Mutating an antibody Fv against a CBS domain protein

A loop glutamate, hydrogen-bonded by the backbone of both CDR-H1 and CDR-H2 in the starting complex, was the landmark of this site. It belonged to a CBS domain-containing protein from Actinomycetes, and much of the surface around it was also acidic. All structures and binding outcomes here were computed, and none came from an experiment.

Target sequence: MVADPKTLPSHASVTAARDAFADEHVHLLLLVEGRELVGTLTRDDLAGEHPPQMSALDLATLEGRVIAPDVPLDEAGARMRDTGRRRLAVVDGEGRLLGLLCLKRHGRGFCTAEDLASRRSSQA

Starting Fv, the first parent: VH: EVKLVESGGGLVQPGGSRKLSCAASGFTFSNFGMAWVRQAPGKGPEWVAFIKGENGKKYYADTVTGRFTISRENAKNTLYLEMSSLRSEDTAMYYCARVQVFFNGLFLIAYWGQGTSVTVSS VL: DVVMTQTPLSLPVSLGDQASISCRSSQSLLLSNGNTYLHWYLQKPGQSPKLLIYKLSKRHSGVPDRFSGSGSGTDFTLKISRVEAEDLGVYFCSQSYQLPLTFGGGTKLEIK

Predicted complex (target, then binder):
Amino acid sequence: MVADPKTLPSHASVTAARDAFADEHVHLLLLVEGRELVGTLTRDDLAGEHPPQMSALDLATLEGRVIAPDVPLDEAGARMRDTGRRRLAVVDGEGRLLGLLCLKRHGRGFCTAEDLASRRSSQA
Amino acid sequence: EVKLVESGGGLVQPGGSRKLSCAASGFTFSNFGMAWVRQAPGKGPEWVAFIKGENGKKYYADTVTGRFTISRENAKNTLYLEMSSLRSEDTAMYYCARVQVFFNGLFLIAYWGQGTSVTVSS
Amino acid sequence: DVVMTQTPLSLPVSLGDQASISCRSSQSLLLSNGNTYLHWYLQKPGQSPKLLIYKLSKRHSGVPDRFSGSGSGTDFTLKISRVEAEDLGVYFCSQSYQLPLTFGGGTKLEIK
Repeated sequence: MVADPKTLPSHASVTAARDAFADEHVHLLLLVEGRELVGTLTRDDLAGEHPPQMSALDLATLEGRVIAPDVPLDEAGARMRDTGRRRLAVVDGEGRLLGLLCLKRHGRGFCTAEDLASRRSSQA
Repeated sequence: EVKLVESGGGLVQPGGSRKLSCAASGFTFSNFGMAWVRQAPGKGPEWVAFIKGENGKKYYADTVTGRFTISRENAKNTLYLEMSSLRSEDTAMYYCARVQVFFNGLFLIAYWGQGTSVTVSS
Repeated sequence: DVVMTQTPLSLPVSLGDQASISCRSSQSLLLSNGNTYLHWYLQKPGQSPKLLIYKLSKRHSGVPDRFSGSGSGTDFTLKISRVEAEDLGVYFCSQSYQLPLTFGGGTKLEIK
């Protein structure tokens, strides 16, 4: 689990969300109110024409993109492989964002913070 | 912007059938659960049916169970409500709605279409 | 089913007045996570309902701050600090604590 995933505030515009996706390593954008996760976005969710001032939250969803922290990792990996989802937000019983679960390519194991950091350093 | 446009309403006799459609645009349709909500003249809204975006699971109000079927075509961005065995108490404005699901699976009726009127009368 | 009861049925006001609309639920809408699953909608004449307030007190995007929601687990109030002409219409409370989702019967905010 990546404990410090990239987030935006819940009032972020579509433009701000698209700017956040300029980082190639960001695949699931997390919208928060304080510590509460209120939405998620992929690049595909932002596809098409939208007013640049439109709230990104209006395009965001939690459906199928969250998982509880007490789900065992082997069960979580199996669910993610079965659904084809490589990113899930980890959310506690109060809706608070705890981290990001990232499945490696080919479904063998989970991404680490170092895996994500090594990709970012190539863009400096 | 989120846009929901209902069609298929009109006058129908008791015991008859009707299929409502809702064209959705401005969002990734398959990402969102969708609902039908109806409102009889002079009354508050009444939730009718809900269908999840992910697994297509369907939920119905007791007042319509066995008579109405909610469905969706994600490739066409379209939600449907098939109504059969219609009664006078089914007379209402029928709204297509996009729901917002909370982290715990509860949900909010967040965006409503303009509605299509169904009148069940002889 | 959770029964939602609104009062008053009609609330005549002058523009610029403060308005208060009450809603009562037949059971608590407070979940163990501290959220209250009570929502408010405005239906303007000839329009569909639009979300105003969700989870007791949170304003939906674009809703002016003259609208505020408050309450306890079963008794809820929507306040409008200075009524404007665009605020006129029928207000509904609603719960999403459990299925079936239920709505109040409405309160019509109208000019004296």

Residues are numbered sequentially along each chain, not by an antibody scheme. Those marked VH or VL belong to the binder, and the rest to the target.

1. VH E54L replaced a CDR-H2 glutamate that formed a salt bridge with Arg85, lay against Glu63 and hydrogen-bonded to it through the backbone. The prediction was a far worse binder than the parent. No reliable pose emerged, but leucine cannot pair with Arg85, so the lost charge was a plausible cause.

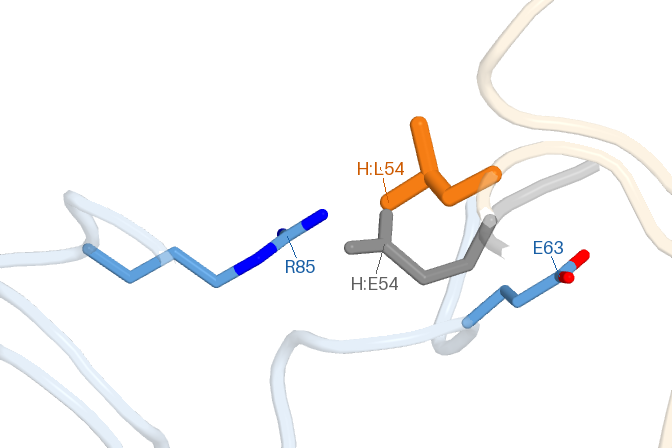
VH E54L laid onto the parent's pose near Glu63 and Arg85, with the old side chain gray, the new one orange and target residues blue. Throughout, dashed lines are the polar contacts of just the one model drawn; a bond that most other predictions lack is treated as absent in the text.

2. VH E54L/V101F combined the same mutation with a larger side chain in CDR-H3, where VH Val101 had grazed Leu62 and Glu63. The model suggested that this left affinity far lower than the parent's. The Fv could not be placed with confidence, and the added ring evidently did not make up for the missing glutamate.

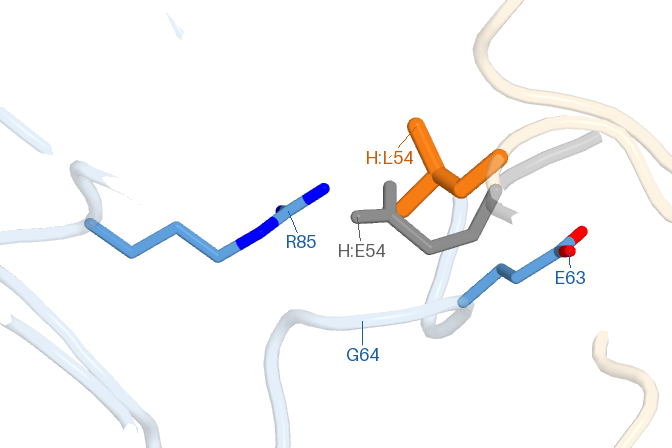
VH E54L from this variant, overlaid on the parent's pose beside Glu63, Gly64 and Arg85.

3. VH F32Y added a hydroxyl to the CDR-H1 ring that rested on Leu59, Ala60 and Thr61. This variant was expected to bind much more weakly than the parent. Its contacts were uncertain, but the hydroxyl may have lacked room or a hydrogen-bonding partner against that stretch of the target.

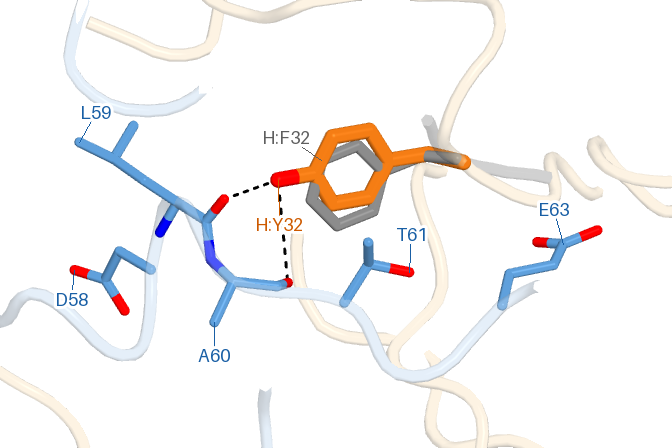
VH F32Y with Leu59, Ala60 and Thr61.

4. VH E54R reversed the charge of the residue that paired with Arg85 and leaned on Glu63. When evaluated, this binder was predicted to bind far more weakly than the parent. It had no dependable pose. Repulsion from Arg85 may have contributed, although loss of the carboxylate would account for leucine and arginine alike.

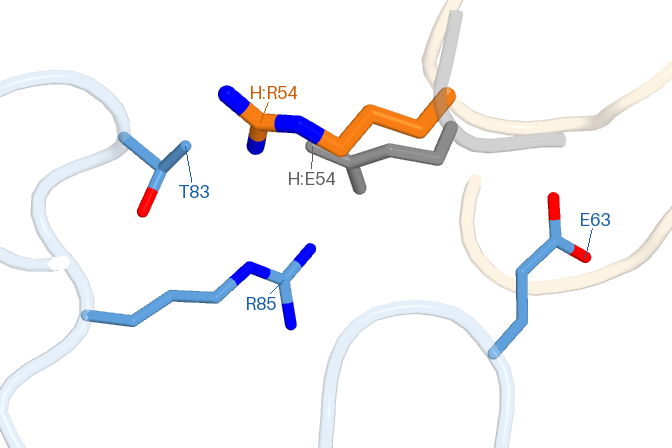
VH E54R superimposed on the parent's pose, with Glu63, Thr83 and Arg85.

5. VH G53Y put an aromatic side chain on the CDR-H2 glycine whose backbone bonded to Glu63. The computed strength of binding shrank sharply from the parent's, and the model settled on no clear arrangement. Glycine allows close approach and unusual backbone angles, and the loop probably needed one or both.

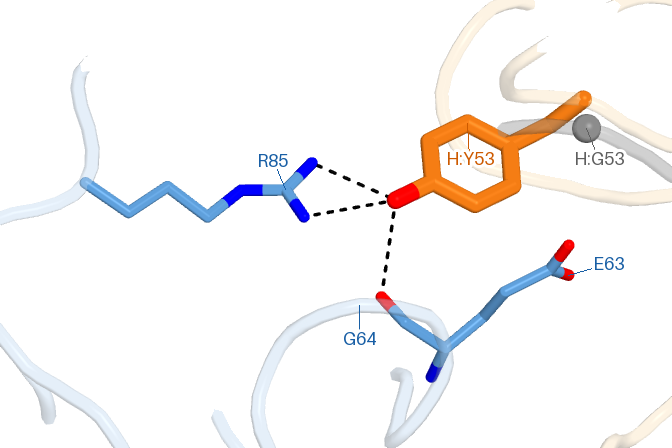
VH G53Y beside Glu63, Gly64 and Arg85.

6. VH N31D/VL Y54S altered both chains. VH Asn31 in CDR-H1 had hydrogen-bonded to Asp45 and held Thr61 by packing and a backbone bond, while framework VL Tyr54 had hydrogen-bonded to Glu33. Predicted affinity decreased greatly relative to the parent, leaving no trustworthy pose. Aspartate might repel Asp45 and serine might fall short of Glu33, but the effects could not be separated.

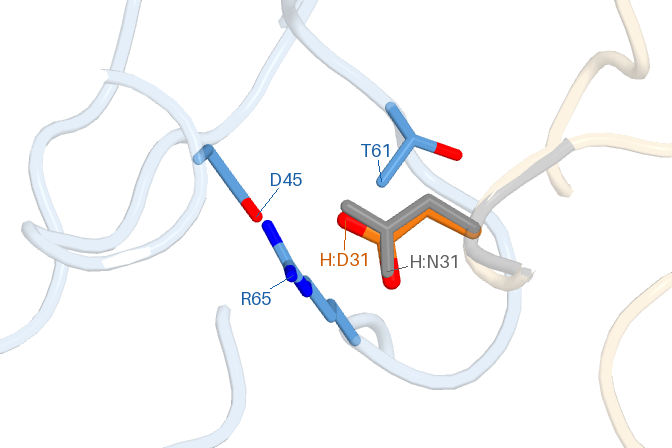
VH N31D laid onto the parent's pose, with Asp45, Thr61 and Arg65.

7. VH R98D changed the arginine at the base of CDR-H3, which had donated a hydrogen bond to the backbone of Asp58. The modelled result was a much worse binder than the parent, with no convincing placement. The short aspartate could not donate that bond, and its charge was probably unwelcome near Asp58.

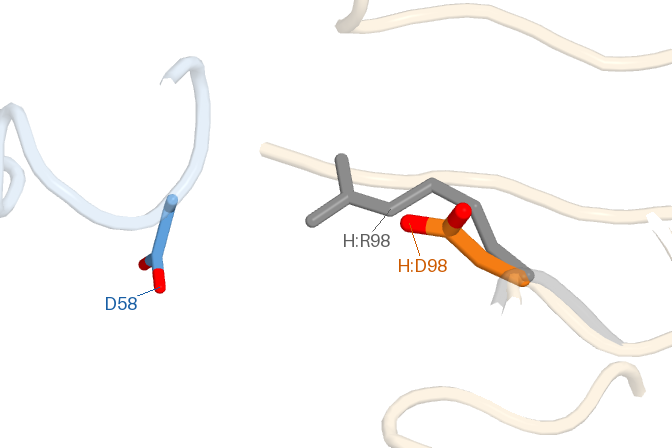
VH R98D overlaid on the parent's pose next to Asp58.

8. VH F27Y/VL K58R changed a CDR-H1 phenylalanine with no consistent target contact and a CDR-L2 lysine salt-bridged to Glu33. The model suggested that affinity stayed about where it was, and the parent was retained. VL Arg58 kept the bridge and packed against Glu33, VH Tyr27 brushed Leu59, and VH Glu54 lost its backbone bond to Glu63. These small changes may have mattered little or cancelled out.

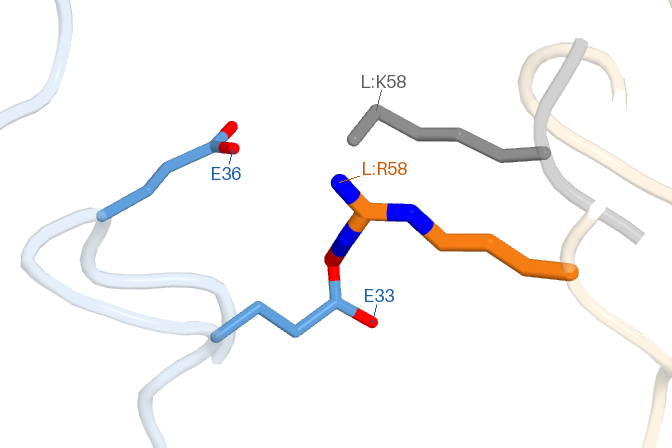
VL K58R with Glu33 and Glu36.

9. VH Q100R lengthened and charged a CDR-H3 residue that had only skimmed Val38. This variant was expected to bind more tightly than the parent, and it became the new parent. VH Arg100 lay against Leu57, although VL Lys58 lost its bridge to Glu33. The longer reach probably helped, as may a positive charge facing an acidic surface.

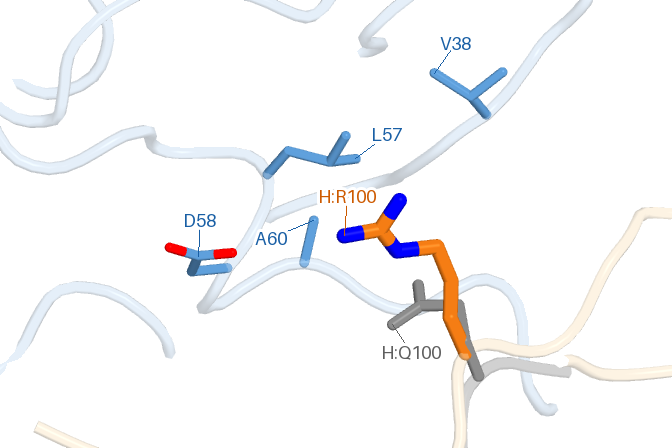
VH Q100R among Val38, Leu57, Asp58 and Ala60.

10. VL N33K/Y54R replaced the CDR-L1 asparagine that sat against Glu94 and bonded to its backbone, along with the tyrosine bonded to Glu33. On evaluation, this binder was predicted to bind more strongly than the parent, and both mutations were carried forward. VL Arg54 formed a salt bridge with Glu33, whereas VL Lys33 hardly reached Glu94. Elsewhere, VH Phe32 gained packing with Thr61, VH Glu54 with Glu63 and VH Phe103 with Val91, while VH Asn31 released Thr61 and VL Asn35 lost a bond to Glu36. The new bridge was an appealing explanation, but neither mutation was tested alone.

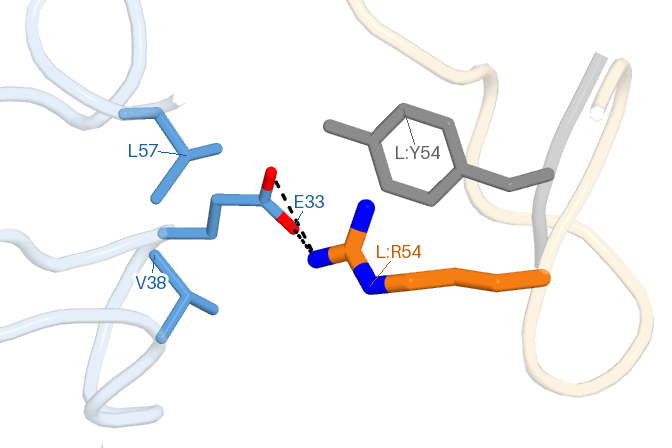
VL Y54R with Glu33, Val38 and Leu57.

11. VH F27Y/F103R changed a ring in light contact with Leu59 and a CDR-H3 ring that covered Val91, Gly93, Glu94 and Gly95. Modelled binding strength fell steeply from the parent's. VH Tyr27 made no lasting contact, VH Arg103 lay along Val66, Ala68, Val91 and Gly95, and VL Asn35 lost its bond to the Glu94 backbone. A charge among such nonpolar neighbours was the likelier problem, since VH F27Y had seemed tolerated in variant 8, though that too was a double mutant.

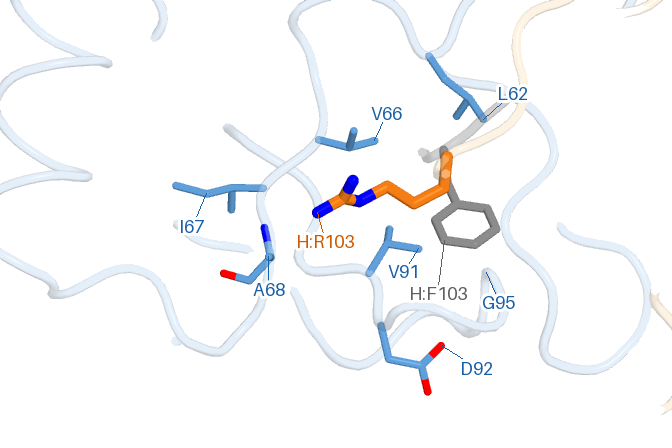
VH F103R with Val66, Ala68, Val91 and Gly95.

12. VH F107I/VL K33N changed a CDR-H3 residue without a stable target contact and reverted the lysine at the edge of Glu94. Computed affinity decreased relative to the parent. VL Asn33 packed against Glu94 again and VH Ile107 still did not engage the target. Meanwhile VH Phe103 lost Gly93, VL Asn35 its bond to Glu94, and VL Lys58 a bridge it had formed with Glu36. Either the lysine's charge had helped at a distance or VH Phe107 had supported the loops, and this variant could not say which, if either, applied.

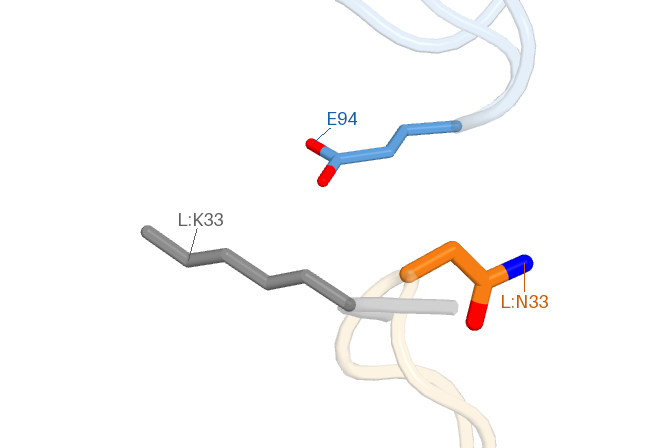
VL K33N beside Glu94.

13. VH E54R was made again in the current parent, where VH Glu54 still packed against Glu63 and bonded to it through the backbone, but lay close to its like charge and had no bridge to Arg85. The prediction was a far worse binder, with no reliable pose. Relieving the apparent repulsion might have seemed helpful, and the parent's contacts did not explain the loss. A longer-range attraction to Arg85 may still have counted.

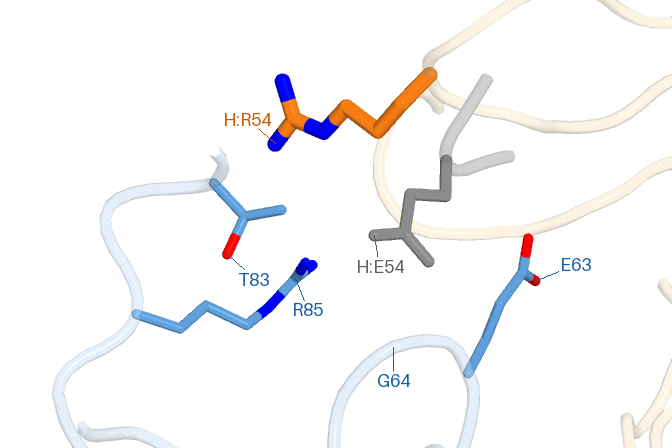
VH E54R superimposed on the parent's pose, with Glu63, Gly64, Thr83 and Arg85.

14. VH K52R/E54L changed a CDR-H2 lysine that just reached Glu63 and the glutamate pressed against that same residue. The model put affinity far below the parent's. Yet VH Arg52 still grazed Glu63, and VH Leu54 kept the backbone bond and packed against Glu63 and Gly64. These contacts offered no explanation, although the result fitted a general preference for a negative charge at VH position 54.

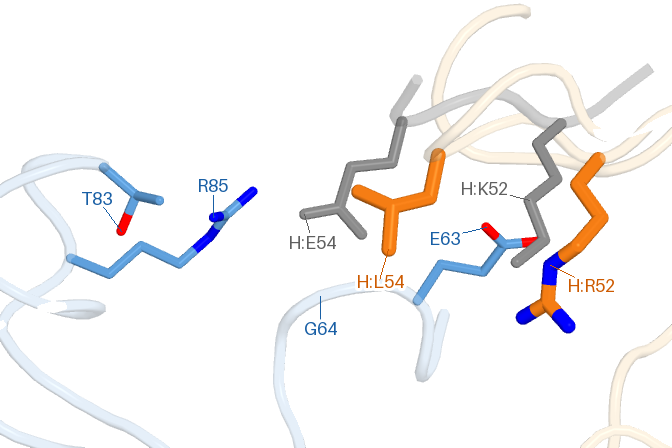
VH K52R/E54L with Glu63, Gly64, Thr83 and Arg85.

15. VH E54L/V101L placed leucines at CDR-H2 and CDR-H3 positions that both rested on Glu63. This variant was expected to bind much more weakly than the parent. Both leucines kept that packing and VH Asn31 regained Thr61, but VH Phe32 lost Thr61 and VH Gly53 lost its backbone bond to Glu63. Removal of the glutamate was again the main suspect, though the larger CDR-H3 residue could have contributed.

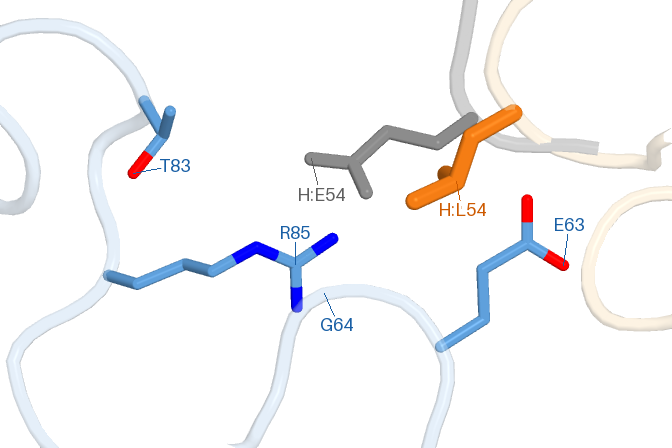
VH E54L with Glu63, Gly64, Thr83 and Arg85.

The best design was variant 10, carrying VH Q100R and VL N33K/Y54R. It was predicted to bind far better than the starting Fv, with moderate confidence in the modelled interface.

Final Fv: VH: EVKLVESGGGLVQPGGSRKLSCAASGFTFSNFGMAWVRQAPGKGPEWVAFIKGENGKKYYADTVTGRFTISRENAKNTLYLEMSSLRSEDTAMYYCARVRVFFNGLFLIAYWGQGTSVTVSS VL: DVVMTQTPLSLPVSLGDQASISCRSSQSLLLSKGNTYLHWYLQKPGQSPKLLIRKLSKRHSGVPDRFSGSGSGTDFTLKISRVEAEDLGVYFCSQSYQLPLTFGGGTKLEIK

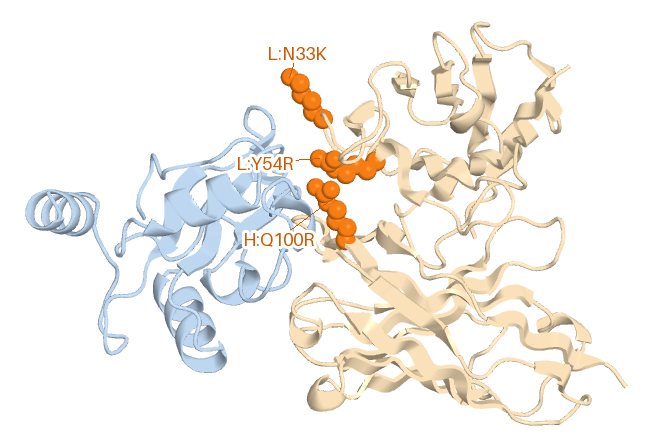
The whole final complex, with the target pale blue, the binder pale orange and the side chains that differ from the start as orange spheres.

The predictions favored a binder that preserved the hold on Glu63 through the backbones of VH Gly33, Gly53 and Glu54, with VH Val101 alongside. They preferred glycine at VH 53, glutamate at VH 54, and phenylalanine at VH 32 against Ala60 and Thr61. The patch from Val91 to Gly95 probably also suited a nonpolar ring, supplied by VH Phe103. Hydrogen bonds ran from VH Asn31 to Asp45, and from VH Arg98 and VH Tyr111 to Asp58.

Around that core, the predictions favored long, positively charged side chains. In the final model VH Arg100 bonded to the Val38 backbone, VL Arg54 paired with Glu33, VL Lys55 and VL Lys58 paired with Glu36, and VL Lys33 lay near Glu94. Placement mattered, however, since variants with arginine at VH 54 or VH 103 fared far worse. On this computed evidence, the other changes to avoid were leucine at VH 54, tyrosine at VH 32 or VH 53, aspartate at VH 98, and the pairs VH N31D/VL Y54S and VH F107I/VL K33N.